Engineer: The target is a GNAT family N-acetyltransferase from Methanomicrobiales: MVLHIRTADTQDLPILLSLYRDMHDHDEAGEEELLKAWNEIMENPAIFPFILEVNSVPVSSCMFILIPNLSRGARPFGIIENVVTGKEFRNKGYGTALISHVLELAWKKNCYKVMLLSGRKSEAVFRFYEQAGFVRGEKEGFIAYPP

The starting minibinder is: GDKKEEFLKAAKEFKKKFEKLFEKASKILKKKGLSEEEIFLFFFFLGRRVRRPVRDKFKKFNPDPDVIDDIIRRFQVSLYRYMRELIEALKEKK

Modelled complex:
Amino acid sequence: MVLHIRTADTQDLPILLSLYRDMHDHDEAGEEELLKAWNEIMENPAIFPFILEVNSVPVSSCMFILIPNLSRGARPFGIIENVVTGKEFRNKGYGTALISHVLELAWKKNCYKVMLLSGRKSEAVFRFYEQAGFVRGEKEGFIAYPP
Amino acid sequence: GDKKEEFLKAAKEFKKKFEKLFEKASKILKKKGLSEEEIFLFFFFLGRRVRRPVRDKFKKFNPDPDVIDDIIRRFQVSLYRYMRELIEALKEKK
């Protein structure tokens, strides 16, 4: 079994969309909108769409966003979004391996923190992120949606 | 019983037919000299259009939606692998 973590390339869009169907709040956009957004992601050096492969098959993904910062000694910070592991690959440690890899990269890039918000509030989800090194309850999360 | 066995047989036959069609398509695409972008777009549009045909093929078995989702995922993984192999083969021509 070969486990490999890399950033996505242009060819990965179809398999990422396949994985995204296993996300809790997944909504499908039209093809034109998806291709436009994907091109913007591919051209943005601050966005790292990570893929974890098992035997060359993508099974888990997340998006890491590196944000330059003027405070905290001009140290950047990171945000993680779109964490997904395909249903048939869950509970095998793949999500944890992926998130741990992203955190290691963030620390090498001198990030002073990495944050995320979880849309699911189950204890299993909380334990997953805590085992990866996150602490819950350090800040209040606020979300606004369009009217 | 017999319905579950019939379903598994139909799934195996569908997979084999898909693999055979991809082999034919790959030969045609290699001959036409398509760019990497054209090949990517072909497989991107194809991959998004597999859900309905898979559902229709297996609906007579009234399967668990999670089983259908697994079949669709396996099909999409196969398309992804074939696309990458074809693009890689085109790079070797240069």
């Amino acid at each position: 079994m070969v486990l490999h973590i890399r950033t996505a390339d242009t060819q990965d869009l179809p398999i990422l969309l396949s994985l995204y169907r296993d996300m809790h709040d997944h909504d499908e956009a039209g093809e034109e909108e998806l291709l436009k957004a994907w091109n913007e992601i591919m051209e943005n050096p601050a966005i790292f769409p990570f893929i974890l492969e098992v035997n060359s098959v993508p099974v888990s993904s997340c998006m890491f966003i590196l944000i330059p910062n003027l405070s905290r000694g001009a140290r950047p910070f990171g945000i993680i979004e779109n964490v997904v592991t395909g249903k048939e690959f869950r509970n095998k440690g793949y999500g944890t391996a992926l998130i741990s890899h992203v955190l290691e990269l963030a620390w090498k890039k001198n990030c002073y923190k990495v944050m995320l918000l979880s849309g699911r509030k189950s204890e299993a989800v909380f334990r997953f992120y805590e085992q990866a090194g996150f602490v819950r309850g350090e800040k209040e999360g606020f979300i606004a949606y369009p009217p | 019983g017999d319905k579950k066995e019939e379903f598994l047989k139909a799934a195996k036959e569908f997979k084999k037919k898909f693999e055979k069609l991809f082999e034919k398509a790959s030969k045609i695409l290699k001959k036409k000299g398509l760019s990497e972008e054209e090949i990517f777009l072909f497989f991107f549009f194809l991959g998004r259009r597999v859900r309905r045909p898979v559902r229709d093929k297996f609906k007579k078995f009234n399967p668990d939606p999670d089983v259908i989702d697994d079949i669709i995922r396996r099909f999409q993984v196969s398309l992804y692998r074939y696309m990458r192999e074809l693009i890689e083969a085109l790079k070797e021509k240069k």

Where do they meet?

Analyst: Binder helices 2 and 3 lie across the target's helical stretches Thr10 to Asp22 and Glu31 to Leu35, reaching its strand residues Arg6, Val57 and Pro58. All structures and binding effects here are computed, not measured.

Engineer: The first candidate pairs Arg48Trp with Gln76Ser. In helix 2, Arg48 salt-bridges target Glu31 and hydrogen-bonds to the Ala29 backbone. In helix 3, Gln76 hydrogen-bonds to target Ser18.

Analyst: It ranks far worse, with no reliable placement on the target. Losing the charge pair or shortening the polar side chain could each be responsible.

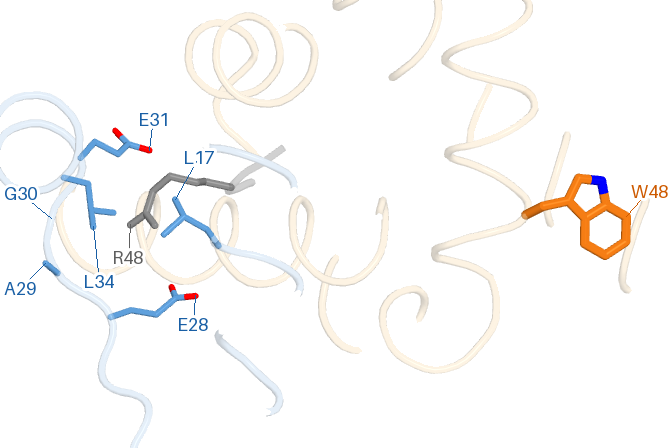
Arg48Trp is overlaid on the parent pose near target Ala29 and Glu31, with the old side chain gray, the new one orange and target residues blue. In every panel, a dashed line is a polar contact in that particular model; the text counts only contacts that most of the models share.

Engineer: What about Phe44Ile? This helix 2 ring rests against target Leu13, Pro14, Leu17, Glu31 and Leu35.

Analyst: Predicted binding is greatly reduced, and the pose is uncertain. The smaller, branched isoleucine probably covers this largely hydrophobic patch less well.

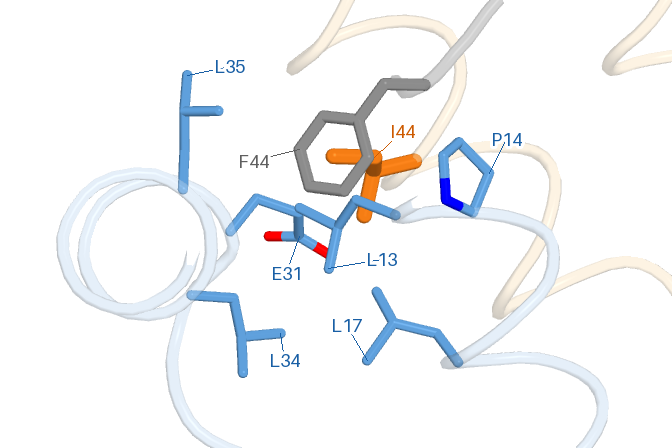
Phe44Ile is shown with target Leu13, Pro14, Leu17 and Leu35.

Engineer: And Tyr80Arg, in helix 3? The tyrosine hydrogen-bonds to target Arg6 and Asp12 and lies against Ile15 and Pro58.

Analyst: That is predicted to be very harmful, and no dependable pose emerges. Arginine likely replaces the ring poorly while bringing positive charge toward target Arg6.

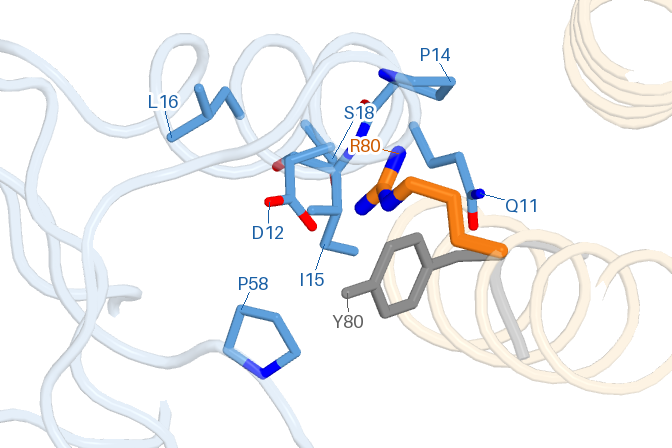
Tyr80Arg is overlaid on the parent pose near target Asp12, Ile15 and Pro58.

Engineer: Asp70Ala changes a helix 3 residue that sits close to target Glu88.

Analyst: This candidate is predicted to bind more tightly and becomes the parent sequence. Alanine touches target Glu88, presumably relieving repulsion between the acids.

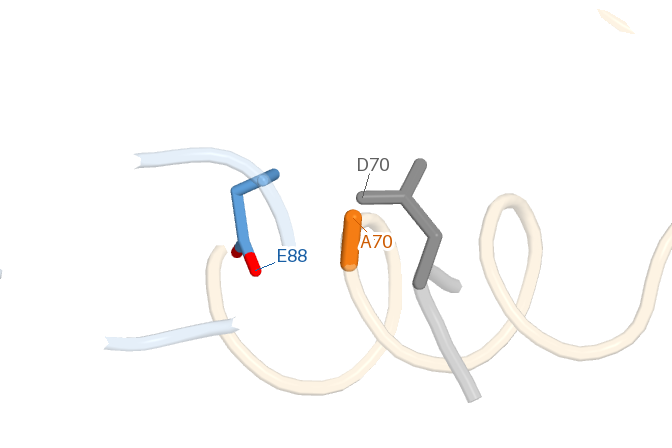
Asp70Ala is shown beside target Glu88.

Engineer: How about Arg73Met nearby? The arginine salt-bridges target Asp22 and Glu88 and hydrogen-bonds to the Ser18 backbone.

Analyst: It is predicted to weaken binding. Methionine lies against target Ile15, Ser18 and Leu19, but nonpolar contact apparently cannot make up for the lost polar bonds.

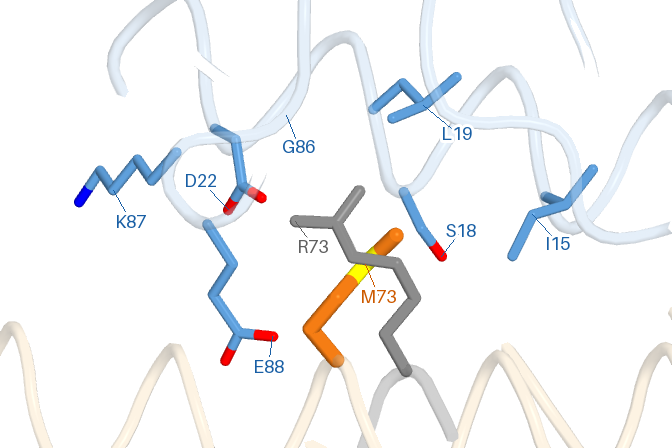
Arg73Met is shown with target Ser18, Leu19, Asp22 and Glu88.

Engineer: Take Phe45Lys with Gly47Gln, both in helix 2. Phe45 leans on target Glu31, while Gly47 has no consistent contact.

Analyst: Predicted binding is improved, so both join the parent sequence. Lys45 only grazes target Glu31, while Gln47 meets target Pro14 and hydrogen-bonds to its backbone. That bond may help, though neither mutation is assessed alone.

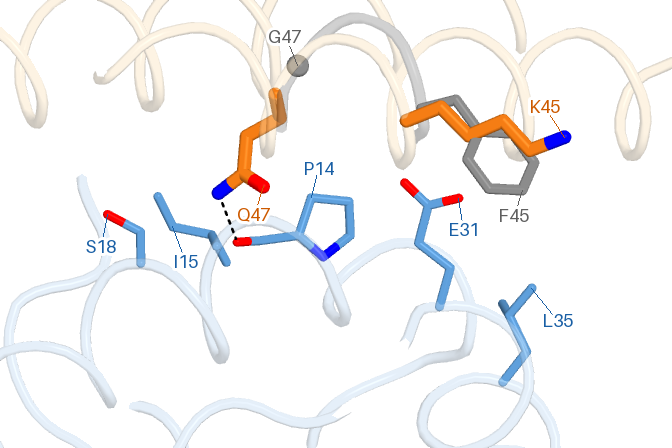
Gly47Gln and Phe45Lys are shown with target Pro14 and Glu31.

Engineer: What does Phe44Ile do in this parent sequence, where the ring also reaches target Leu34?

Analyst: It ranks worse. Isoleucine retains only target Leu13 and Glu31, again suggesting poorer coverage of the patch.

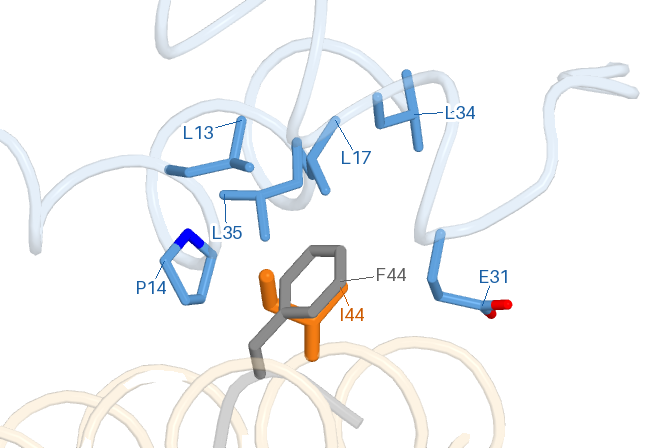
Phe44Ile is shown with target Leu13, Leu17, Glu31 and Leu34.

Engineer: Suppose Phe44Ile, on that same patch, comes with Arg81Phe and Arg84Lys in helix 3. Arg81 skims target Asn55 to Val57. Arg84 salt-bridges target Asp9 and Asp12 and touches Gln11.

Analyst: The candidate is predicted to bind much more weakly. Ile44 again covers less, and Phe81 settles against target Val57. Lys84 loses the salt bridges yet stays near positively charged target Arg6, plausibly adding to the cost.

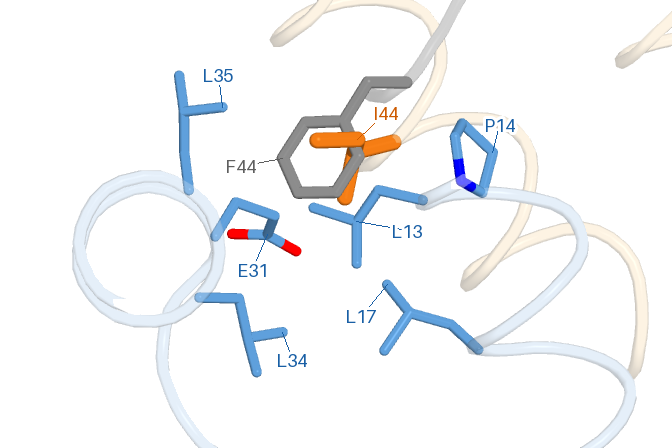
Phe44Ile is shown amid target Leu13, Pro14, Leu17 and Glu31.

Engineer: Consider Phe40Ile, Val67Glu and Gln76Glu. Phe40, in helix 2, touches target Gln11, Leu13, Pro14 and Leu35. Val67, in helix 3, has no regular partner, and Gln76 bonds to target Ser18.

Analyst: Together they are predicted to strengthen binding, giving a new parent sequence. Ile40 fits against target Thr10, Gln11 and Pro14, and Glu67 makes no lasting contact. Glu76 keeps the hydrogen bond and salt-bridges target Arg21. Binder Glu36 and Glu37 also gain hydrogen bonds to the target. Any of these gains could contribute.

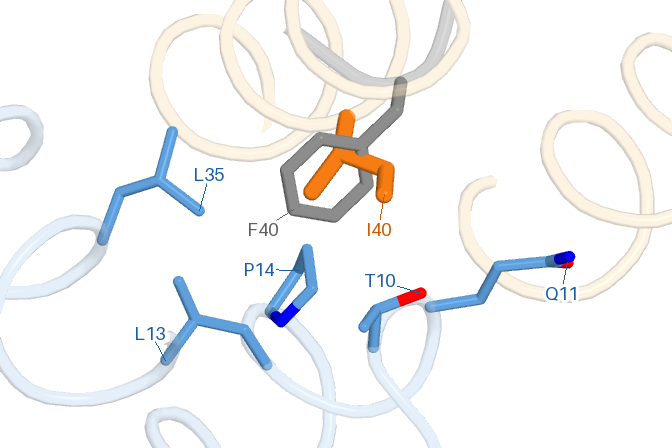
Phe40Ile is shown with target Thr10, Gln11, Pro14 and Leu35.

Engineer: What of Ile72Lys, Arg81Phe and Arg84Lys, all in helix 3? Ile72 brushes target Arg21, Arg81 skims target Val57, and Arg84 pairs with target Asp9 and Asp12.

Analyst: Predicted binding is sharply reduced, without a trustworthy pose. Lys84 may again miss the aspartates, and Lys72 could repel target Arg21, but the effects cannot be separated.

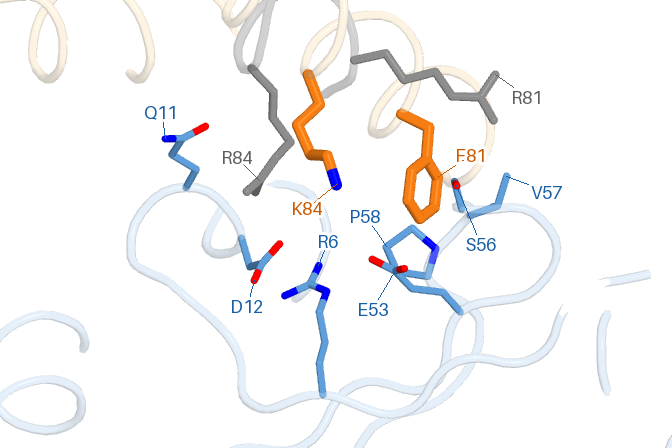
Arg84Lys and Arg81Phe are overlaid on the parent pose near target Arg6, Asp12 and Val57.

Engineer: And just Phe44Ile with Arg81Phe? Phe44 now touches target Leu13, Pro14, Leu17, Glu31 and Leu34, while Arg81 remains at the rim.

Analyst: Predicted binding is essentially unchanged, and the parent sequence stays. Here Ile44 keeps those contacts except target Leu34, and Phe81 rests on target Ser56 and Val57. The cost of isoleucine seems to depend on its surroundings, or Phe81 may offset it.

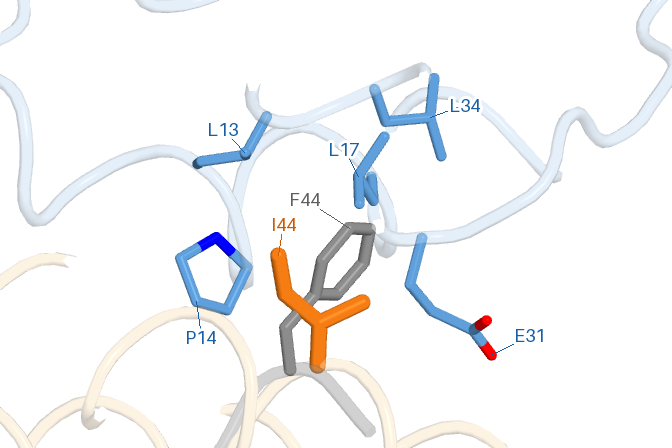
Phe44Ile is shown with target Leu13, Pro14, Leu17 and Leu34.

Engineer: Another candidate has Glu36Gln, Glu37Gln and Arg84Lys. In helix 2, Glu36 hydrogen-bonds to target Thr10, and Glu37 bonds to target Asn39 and touches Leu35. Arg84 holds the target's aspartates.

Analyst: It is predicted to bind more weakly. Gln36 hardly reaches target Thr10, Gln37 has no stable contact, and Lys84 lacks the salt bridges. Even conservative swaps seem unable to reproduce these polar contacts.

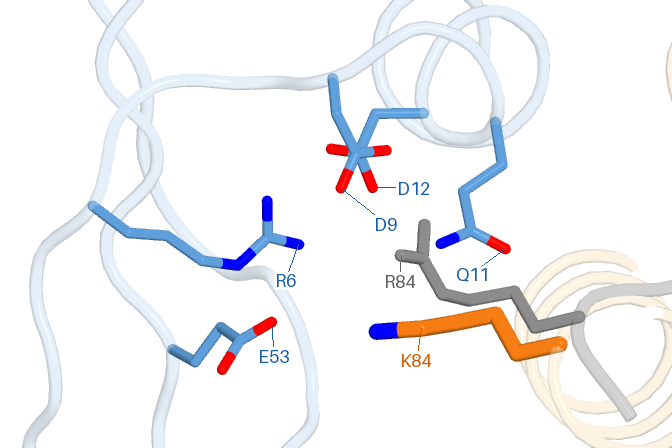
Arg84Lys is shown with target Arg6, Asp9, Gln11 and Asp12.

Engineer: How do Leu41Val, Arg51Lys and Ile87Leu fare? In helix 2, Leu41 contacts target Glu31, Glu32 and Leu35, and Arg51 touches target Arg21 and salt-bridges Glu28. Ile87, in helix 3, meets target Gln11.

Analyst: They rank worse. Val41 reaches only target Leu35, Lys51 keeps the salt bridge but no longer rests on target Arg21, and Leu87 preserves its contact. Binder Glu36 and Glu37 lose their hydrogen bonds, so a loosened helix 2 may be the cause.

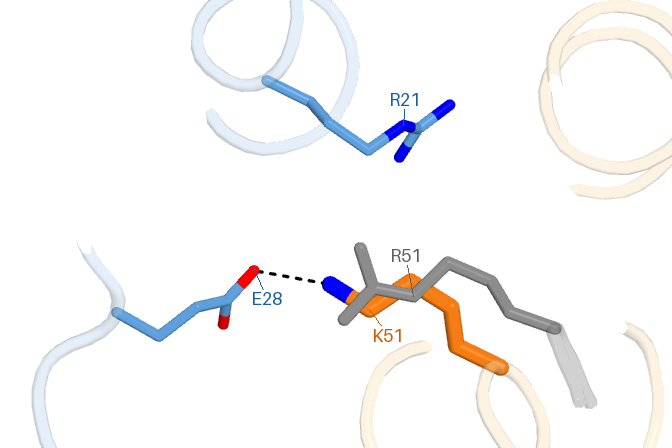
Arg51Lys is shown with target Arg21 and Glu28.

Engineer: What about Lys45Tyr, Arg48Lys and Tyr80Met? Lys45 now salt-bridges target Glu32. Arg48 bonds to target Glu28, Glu31 and the Ala29 backbone, and Tyr80 to target Arg6 and Asp12.

Analyst: The combination is predicted to be very harmful. Tyr45 grazes target Glu31, Lys48 touches it without a salt bridge, and Met80 retains only target Ile15. Losing polar bonds on both helices probably explains it.

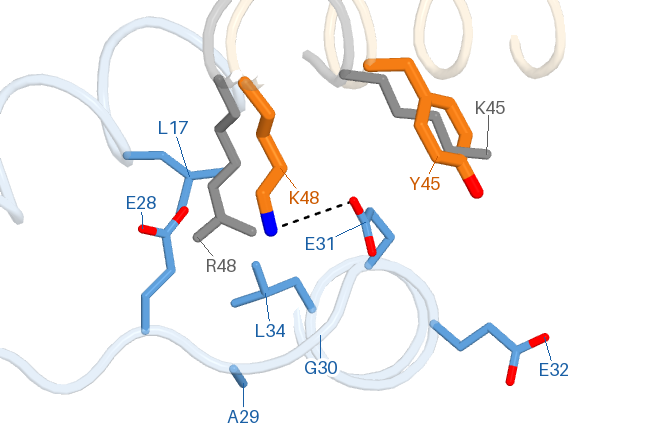
Arg48Lys and Lys45Tyr are shown with target Glu28, Ala29, Glu31 and Glu32.

Engineer: And Ile40Leu with Arg84Glu? Ile40 touches target Thr10, Gln11 and Pro14, while Arg84 pairs with target Asp9 and Asp12.

Analyst: That ranks far worse. Leu40 trades target Gln11 for Leu35, and Glu84 sets a negative charge beside target Asp12. The charge reversal is the likelier cause, though it is not isolated.

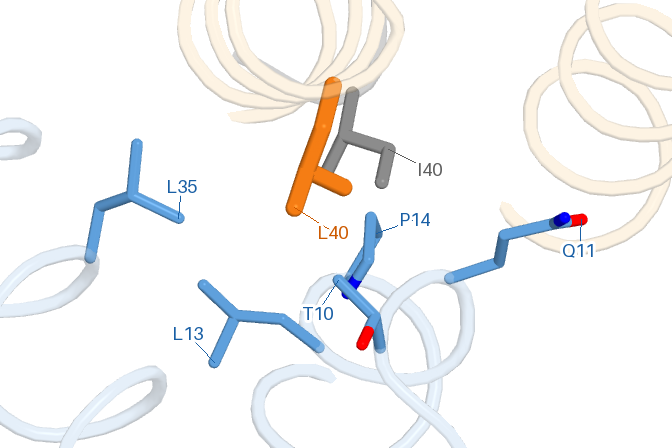
Ile40Leu is shown with target Thr10, Gln11, Pro14 and Leu35.

Engineer: Which design comes out best?

Analyst: The one carrying Phe40Ile, Phe45Lys, Gly47Gln, Val67Glu, Asp70Ala and Gln76Glu. It ranks far better than the start, with a confidently predicted interface: GDKKEEFLKAAKEFKKKFEKLFEKASKILKKKGLSEEEIILFFFKLQRRVRRPVRDKFKKFNPDPDEIDAIIRRFEVSLYRYMRELIEALKEKK

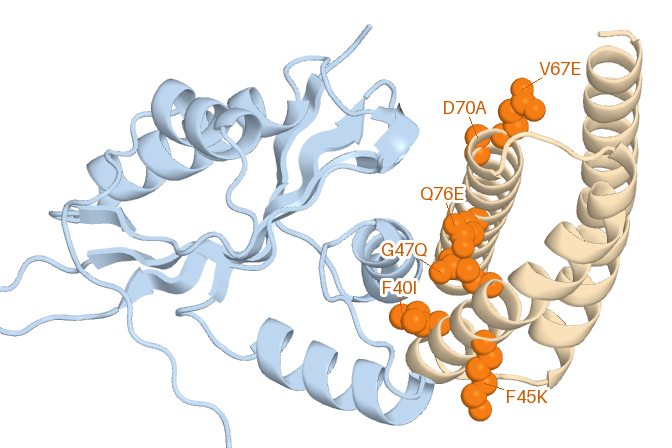
The final complex shows the target in pale blue, the binder in pale orange and the mutated side chains as orange spheres.

Engineer: So what does this target want from a binder?

Analyst: The predictions favor a hydrophobic center bordered by matched charges. On the binder, Phe44 covers the target's Leu13, Pro14 and Leu17 patch, where isoleucine is tolerated only in some contexts. Tyr80 supplies both a ring and hydrogen bonds, and Arg73 pairs with target Asp22 and Glu88. Position 70 favors neutral alanine over an acid beside target Glu88.

Evidence from combined mutations also favors binder Arg48 facing target Glu28 and Glu31, and binder Arg84 facing target Asp9 and Asp12. It supports keeping the binder's polar Glu36, Glu37, Lys45, Gln47 and Glu76 and its aliphatic Ile40 and Leu41, without proving each one's share. The predictions argue against acids facing acids, against replacing Tyr80, and against assuming lysine can stand in for a salt-bridging arginine.